Mutating a nanobody against a bacterial Amphi-Trp domain-containing protein

The target, an Amphi-Trp domain-containing protein: MTPERWETIKQSVKKQFKVEEEGAEDLLVETGEGSVKQGEAEFVIFESPLGRLKLQLQKKPKLEEKKFHYSHQQGKGARVEYKFSEDEIVLTFKAYKWDDAQDEWKEMDADKFSNF

The starting nanobody, numbered sequentially along the chain: EVQLVESGGGVVQPGGSLRLSCAASGSSVSDNVMAWYRQAPGKQRELVALIILDLSFNSADSVKGRFTISRVNAKDTVYLQMNSLRPEDTALYYCYMFRYAGGRTTDYWGQGTLVTVSS

Predicted complex (target, then binder):
Amino acid sequence: MTPERWETIKQSVKKQFKVEEEGAEDLLVETGEGSVKQGEAEFVIFESPLGRLKLQLQKKPKLEEKKFHYSHQQGKGARVEYKFSEDEIVLTFKAYKWDDAQDEWKEMDADKFSNF
Amino acid sequence: EVQLVESGGGVVQPGGSLRLSCAASGSSVSDNVMAWYRQAPGKQRELVALIILDLSFNSADSVKGRFTISRVNAKDTVYLQMNSLRPEDTALYYCYMFRYAGGRTTDYWGQGTLVTVSS
């Protein structure tokens, strides 16, 4: 997914659907040291024949290192540290459908693998 | 005046394949949601596959991995490739277009093409 492709998708959504909301949001990940901003995302929410959909472009720094800190001391568990690139960004496209029964977004499988 | 005309239905043995076609006129397939629905005797019409924003989806678990929707914009035509057909796939298959324009939604249906899976 490229930024240019994403802009084309957003314009197509606005042309073809009633847009409910669009914007940007932070991506947070829980760590041993609390909640940390993993990156940012742009999104658009709209009504479709499939129901309420959310498309999202996630912009996250590349994970450079995942450190495991093992303890041999009794009563202490392993902890994990993440090191992210300051200058390399990974773009990930996500699609979600609103699940009325569970009041939450459910990730959709898209593409020719035809997963629903 | 949008018109949707399905073709490619017929009788096929279990395990066989068919390719359905839907020719659209009066509006472009490229700027609208296109889908295939099916209705078996005594059952409700169900979504089979859909293209939205150049993304394709299968809605029913029963067709997962066996059916593929595609479109050729230059021909204003949508296809449903059906592989590994089973008797329970026997149904009338409908082409569908969803159009949102001028703050209004419109649903367009074809007349259907019959698929029969039987030995």

All structures and changes in binding described here come from computation, not from measurement.

Design 1. D31L/L53M/N58Y changes a binder aspartate that forms a salt bridge with target K15, a leucine lying against target S12, V13 and F17, and an asparagine with no stable contact. The combination is predicted to be harmful, so the start remains the running best. The model cannot place this variant reliably. Leucine cannot pair with a lysine's charge, which may be part of the problem.

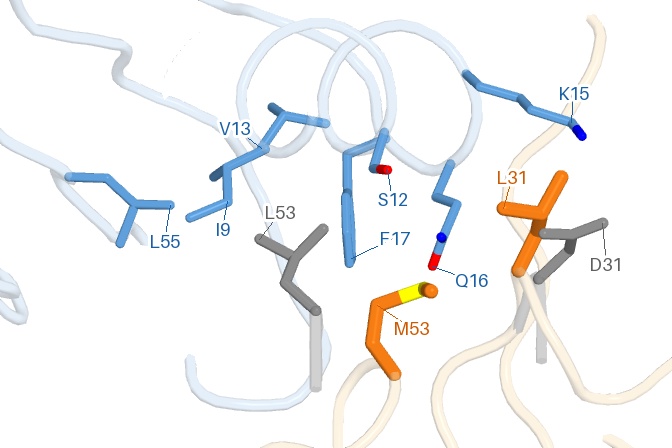
L53M and D31L overlaid on the earlier pose near target S12, V13, K15 and F17, with old side chains gray, new ones orange and target residues blue. Here and below, any dashes link polar atoms that lie close in one sampled model; some don't hold up in repeat predictions, and the text doesn't count them.

Design 2. D31Y/N58W/F98A replaces the binder's partner for target K15, the uninvolved N58, and F98, which rests on target F17 and P49. Computed binding goes down, and the mutations are dropped. No dependable pose emerges. Giving up both a charge pair and an aromatic contact could explain it, though their effects cannot be separated.

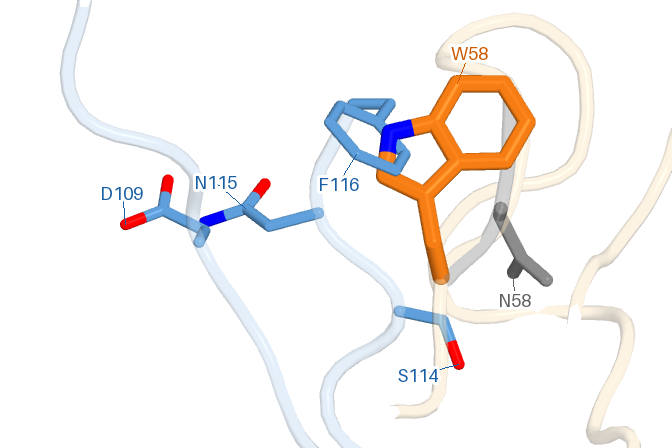
N58W overlaid on the earlier pose, with target D109, S114, N115 and F116.

Design 3. V33Q/L53N/S56P alters CDR1 and CDR2. Binder V33 touches target F17 and P49, binder L53 touches S12, V13 and F17, and binder S56 makes a backbone hydrogen bond with D111. This design is expected to be a stronger binder and becomes the running best.

The nanobody shifts on the target. Its Q33 hydrogen-bonds to the backbone of target Q16, its N53 bonds to S12 and touches I9, and its P56 makes a backbone bond to K112 while touching F116. Binder L47 gains target P49 and binder L55 gains I9 and F116, while binder F98 leaves F17. The amides plausibly suit the polar groups along this target helix, but the gain belongs to the set as a whole.

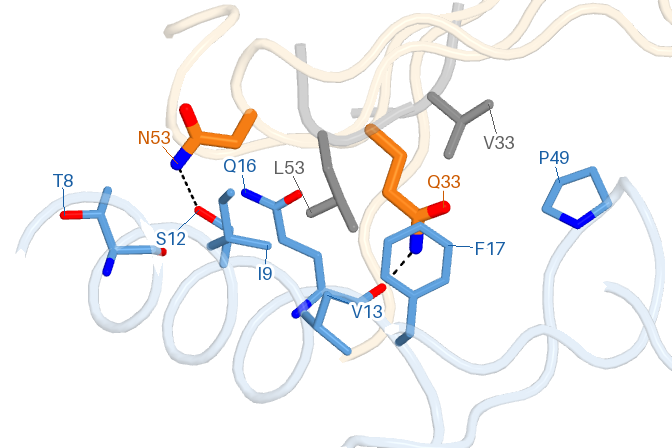
L53N and V33Q with target I9, S12, V13, Q16, F17 and P49.

Design 4. F98Q replaces a CDR3 phenylalanine that now has no consistent contact with the target. The calculation favors it, and it joins the running best. Binder Q98 only grazes target Q16, while the Q33 hydrogen bond and the contact between binder P56 and target F116 disappear. The contacts therefore do not explain the gain. Perhaps a polar group is better accommodated here than an unused hydrophobic ring.

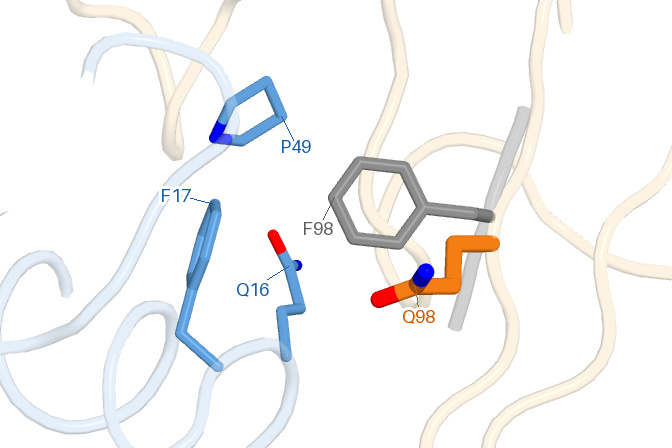
F98Q with target Q16, F17 and P49.

Design 5. L50F enlarges a CDR2 leucine that sits against target F17, P49 and L50. It is predicted to be harmless but no improvement, so leucine stays. The ring keeps those neighbors and adds target S48, and binder I52, F57 and K64 pick up contacts. However, binder N53 loses its bond to target S12, and binder F57 loses target L50 and A95. The gains and losses seem to cancel.

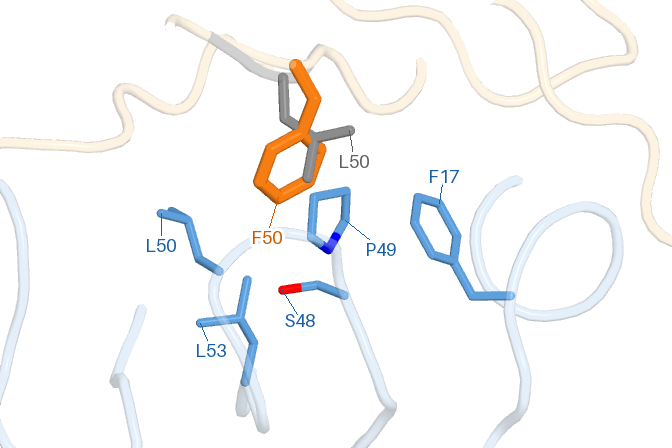
L50F with target F17, S48, P49, L50 and L53.

Design 6. Q33E puts a charge on the binder glutamine lying against target F17 and P49. By the model, this design is far less likely to bind, and it is discarded. It has no reliable pose. The two side chains are nearly the same shape, so chemistry is the likely cause: a carboxylate is costly to bury beside nonpolar rings and cannot donate a hydrogen bond as the amide can.

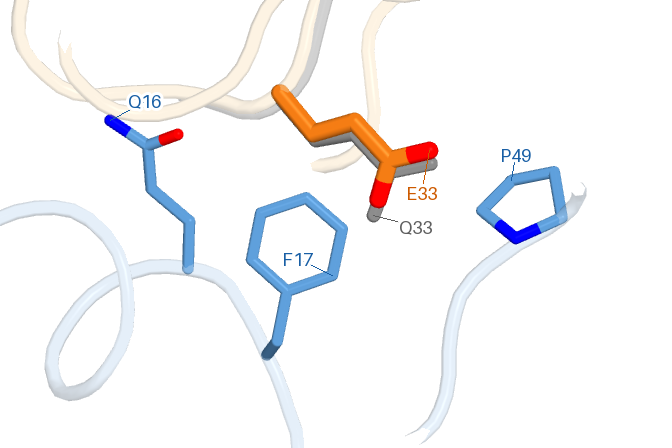
Q33E overlaid on the earlier pose, with target Q16, F17 and P49.

Design 7. D31S/L55Y/F57Y changes the binder's salt bridge to target K15 along with two hydrophobic CDR2 residues. Binder L55 contacts target I9, F93, F113 and F116, while binder F57 contacts target L50, L55, A95, M108 and F113. Computed binding drops sharply, leaving the running best unchanged. The model finds no convincing complex. Tyrosine hydroxyls may fit poorly in such greasy surroundings, and the charge pair is gone as well.

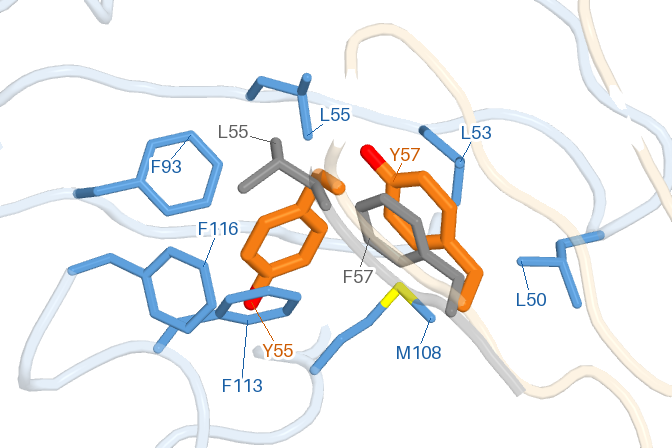
F57Y and L55Y overlaid on the earlier pose, with target L50, L55, F93, M108, F113 and F116.

Design 8. S30A/N53Q/S59V acts on binder S30, whose backbone bonds to target Q16, on N53, which touches target I9 and bonds to S12, and on S59, which brushes target L50. The calculation strongly disfavors it, and it is not kept. Binder A30 now only skims Q16, Q53 keeps the S12 bond and adds T8, and V59 settles against target L50. Binder L50 loses target F17 and binder F57 loses A95, though P56 and K64 gain contacts. These modest changes do not clearly account for so large a drop.

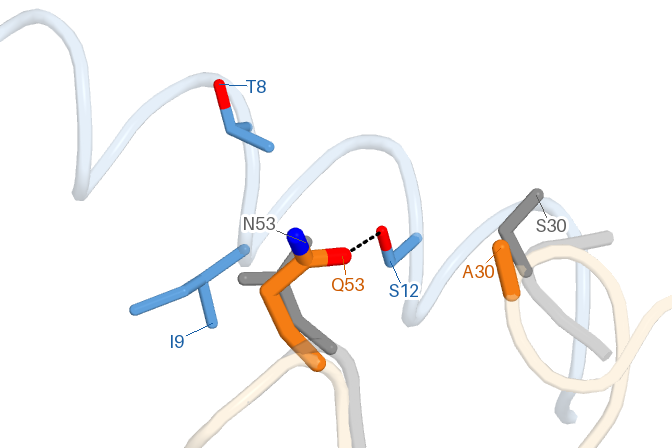
N53Q and S30A with target T8, I9 and S12.

Design 9. S30L swaps the binder serine whose backbone bonds to target Q16. Computed binding stays about level, and serine is retained. Leucine makes the same bond, which suggests that the main chain matters more here than the side chain.

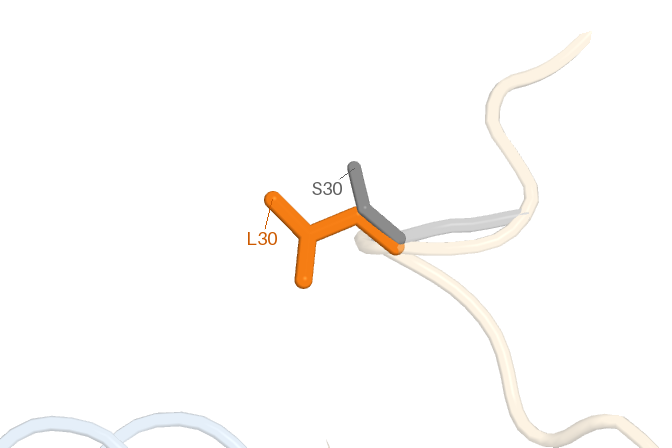
S30L, with no target residue near enough to be drawn.

Design 10. N53G/F57E/Y100V replaces the binder's partner for target I9 and S12, its ring in the pocket around target A95, M108 and F113, and a CDR3 tyrosine lying on target Q16 and F17. A much weaker binder is expected, so none of these is carried forward. The pose becomes uncertain. A charge in a hydrophobic pocket is a natural suspect, but the other mutations also remove contacting atoms.

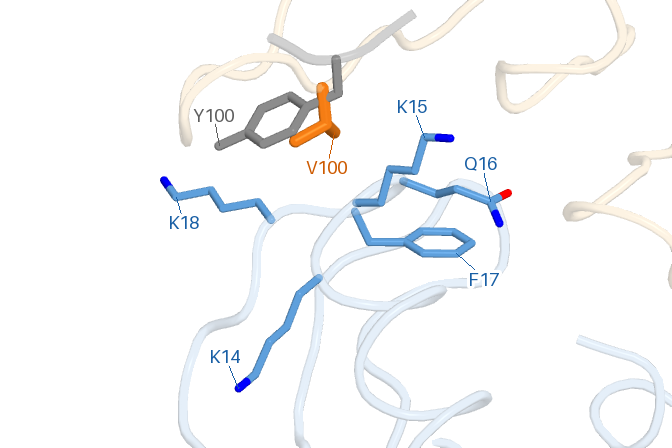
Y100V with target K15, Q16, F17 and K18.

Design 11. D31S/L50W changes the binder's partner for target K15 and its leucine against target F17, P49 and L50. The pair is predicted to be very harmful and is set aside. No trustworthy placement is found. Tryptophan may overfill a space that accepts phenylalanine, or the missing salt bridge may be responsible.

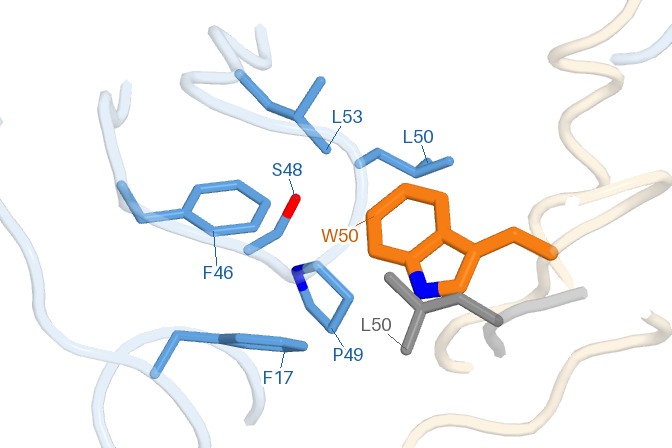
L50W with target F17, F46, S48, P49 and L50.

Design 12. N32S/P56R/Y100W involves binder N32, which lightly touches target Q16, P56, whose backbone bonds to target K112, and Y100, which lies on Q16 and F17. Computed binding falls steeply, and the running best stands. The model cannot settle on a pose. Arginine would loosen a loop that proline constrains and bring positive charge near target K112, although that mutation is not tested alone.

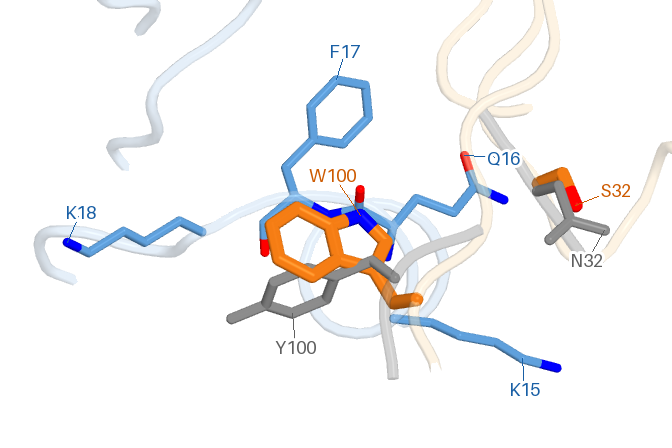
Y100W and N32S overlaid on the earlier pose, with target K15, Q16, F17 and K18.

Design 13. S30L/D31E changes the binder residues that hold target Q16 by a backbone bond and K15 by a salt bridge. The calculation neither favors nor disfavors the pair, and it is not adopted. Both interactions survive. Since S30L alone is also neutral, position 31 appears to accept either acid.

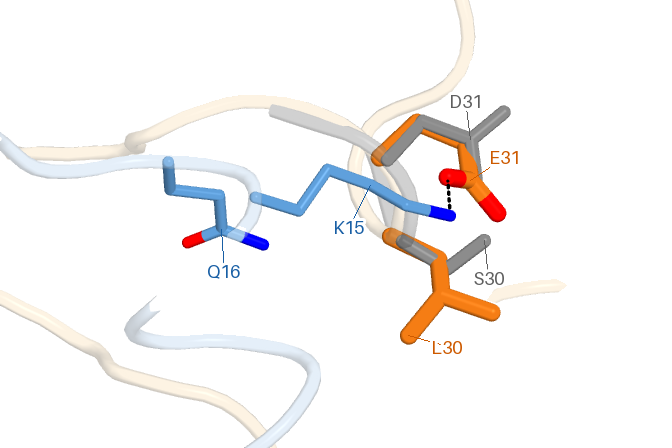
D31E and S30L with target K15 and Q16.

Design 14. Q33Y/N53L puts more hydrophobic residues in place of binder Q33, beside target F17 and P49, and N53, beside target I9 and S12. The model rates it much less likely to bind, and both amides stay. There is no credible pose. Leucine cannot make the side-chain bond to target S12, and tyrosine may be too bulky at 33. The start also has leucine at 53, so context probably matters.

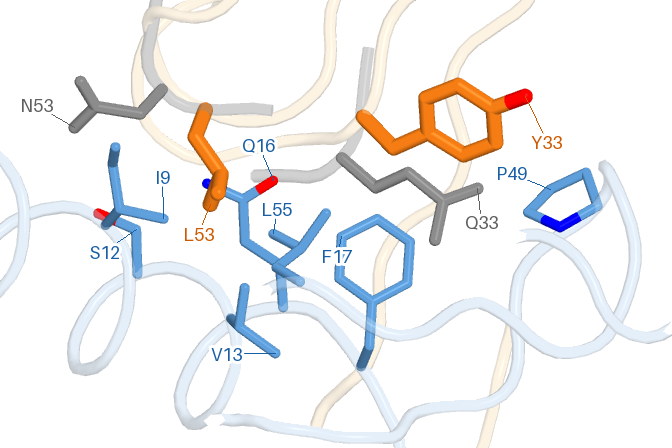
N53L and Q33Y with target I9, S12, V13, Q16, F17 and P49.

Design 15. I52M replaces a branched CDR2 side chain that contacts target F17 and F46. It is expected to be a far weaker binder, so isoleucine remains. The pose moves, and methionine keeps target F17 but trades F46 for target L50, L53 and F116. Binder Q33 and N53 now bond to target Q16 and binder Y96 reaches P49, but the S30 backbone bond and the D31 salt bridge are lost. The compact isoleucine probably helps seat the nanobody so that CDR1 can make those interactions.

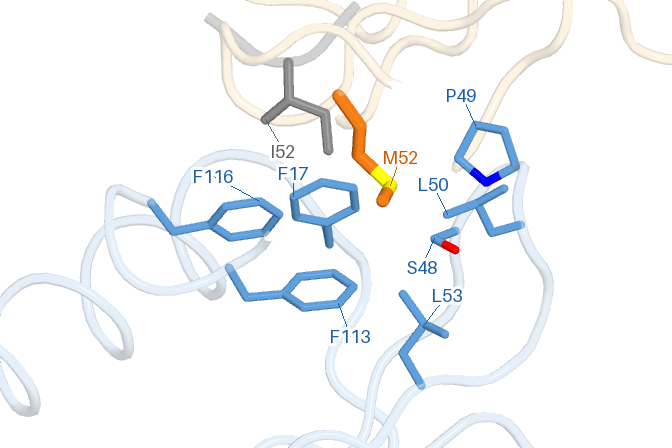
I52M with the old binder overlaid on the new pose, showing target F17, L50, L53 and F116.

Design 16. D31E/Y100K lengthens the binder acid paired with target K15 and replaces the tyrosine on target Q16 and F17. The change is predicted to be helpful, making this the running best. Binder E31 keeps the salt bridge, K100 lies against Q16 and F17, and Q33 regains its bond to the Q16 backbone. Lysine's hydrocarbon stem can evidently stand in for the ring. D31E is neutral alongside S30L, which hints at a role for Y100K, but neither mutation is tested alone.

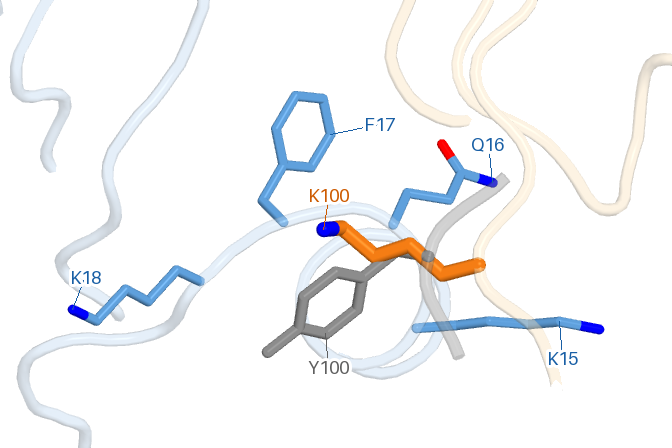
Y100K with target K15, Q16, F17 and K18.

Design 17. D54I/F57L changes binder D54, which forms a salt bridge with target R5, and F57, which contacts target L50, A95, M108 and F113. Computed binding goes down a long way, and the pair is rejected. The model gives no secure pose. Isoleucine cannot pair with arginine and leucine may underfill the pocket, so either could be responsible.

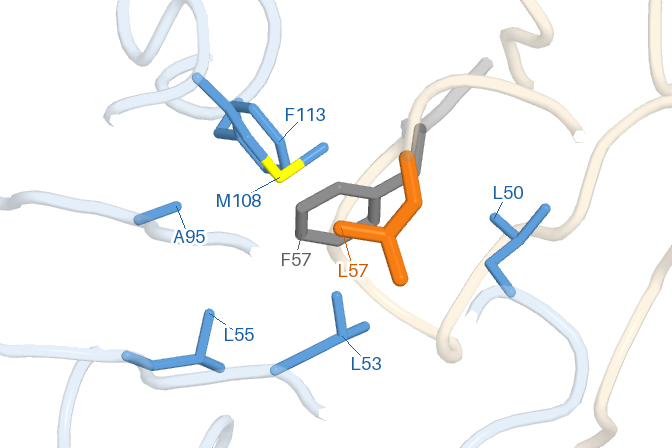
F57L with target L50, L53, L55, A95, M108 and F113.

The overall best is design 16, which carries D31E/V33Q/L53N/S56P/F98Q/Y100K. It is predicted to bind far better than the start, and the model is confident of its interface.

Its sequence: EVQLVESGGGVVQPGGSLRLSCAASGSSVSENQMAWYRQAPGKQRELVALIINDLPFNSADSVKGRFTISRVNAKDTVYLQMNSLRPEDTALYYCYMQRKAGGRTTDYWGQGTLVTVSS

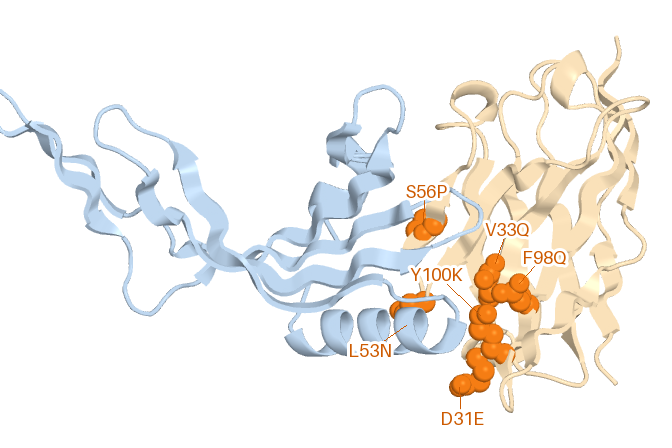
The whole final complex, with the target pale blue, the binder pale orange and the side chains that differ from the start as orange spheres.

The predictions favor a hydrophobic center built mostly from CDR2. Binder L47 and L50 cover the target's P49 and L50 loop, I52 meets target F17 and F46, binder L55 meets I9, F93 and F116, and F57 occupies the pocket around A95, M108 and F113. Shape appears to matter here, since phenylalanine is tolerated at binder position 50 while methionine at 52 is strongly disfavored.

Around that center, the predictions favor polar partners. An acid at binder position 31 pairs with target K15, D54 with R5, and framework K64 with D109. Neutral amides at 33 and 53 bond to the target's Q16 backbone and to S12, while positions 30 and 56 bond through their backbones, with proline in the favored design at 56. In CDR3, glutamine is preferred to phenylalanine at 98, and lysine serves at 100.

The clearest things to avoid are Q33E and I52M, each predicted to be very harmful alone. Every design that removes the acid at 31 or 54, or replaces F57, is also disfavored, though always in the company of other mutations.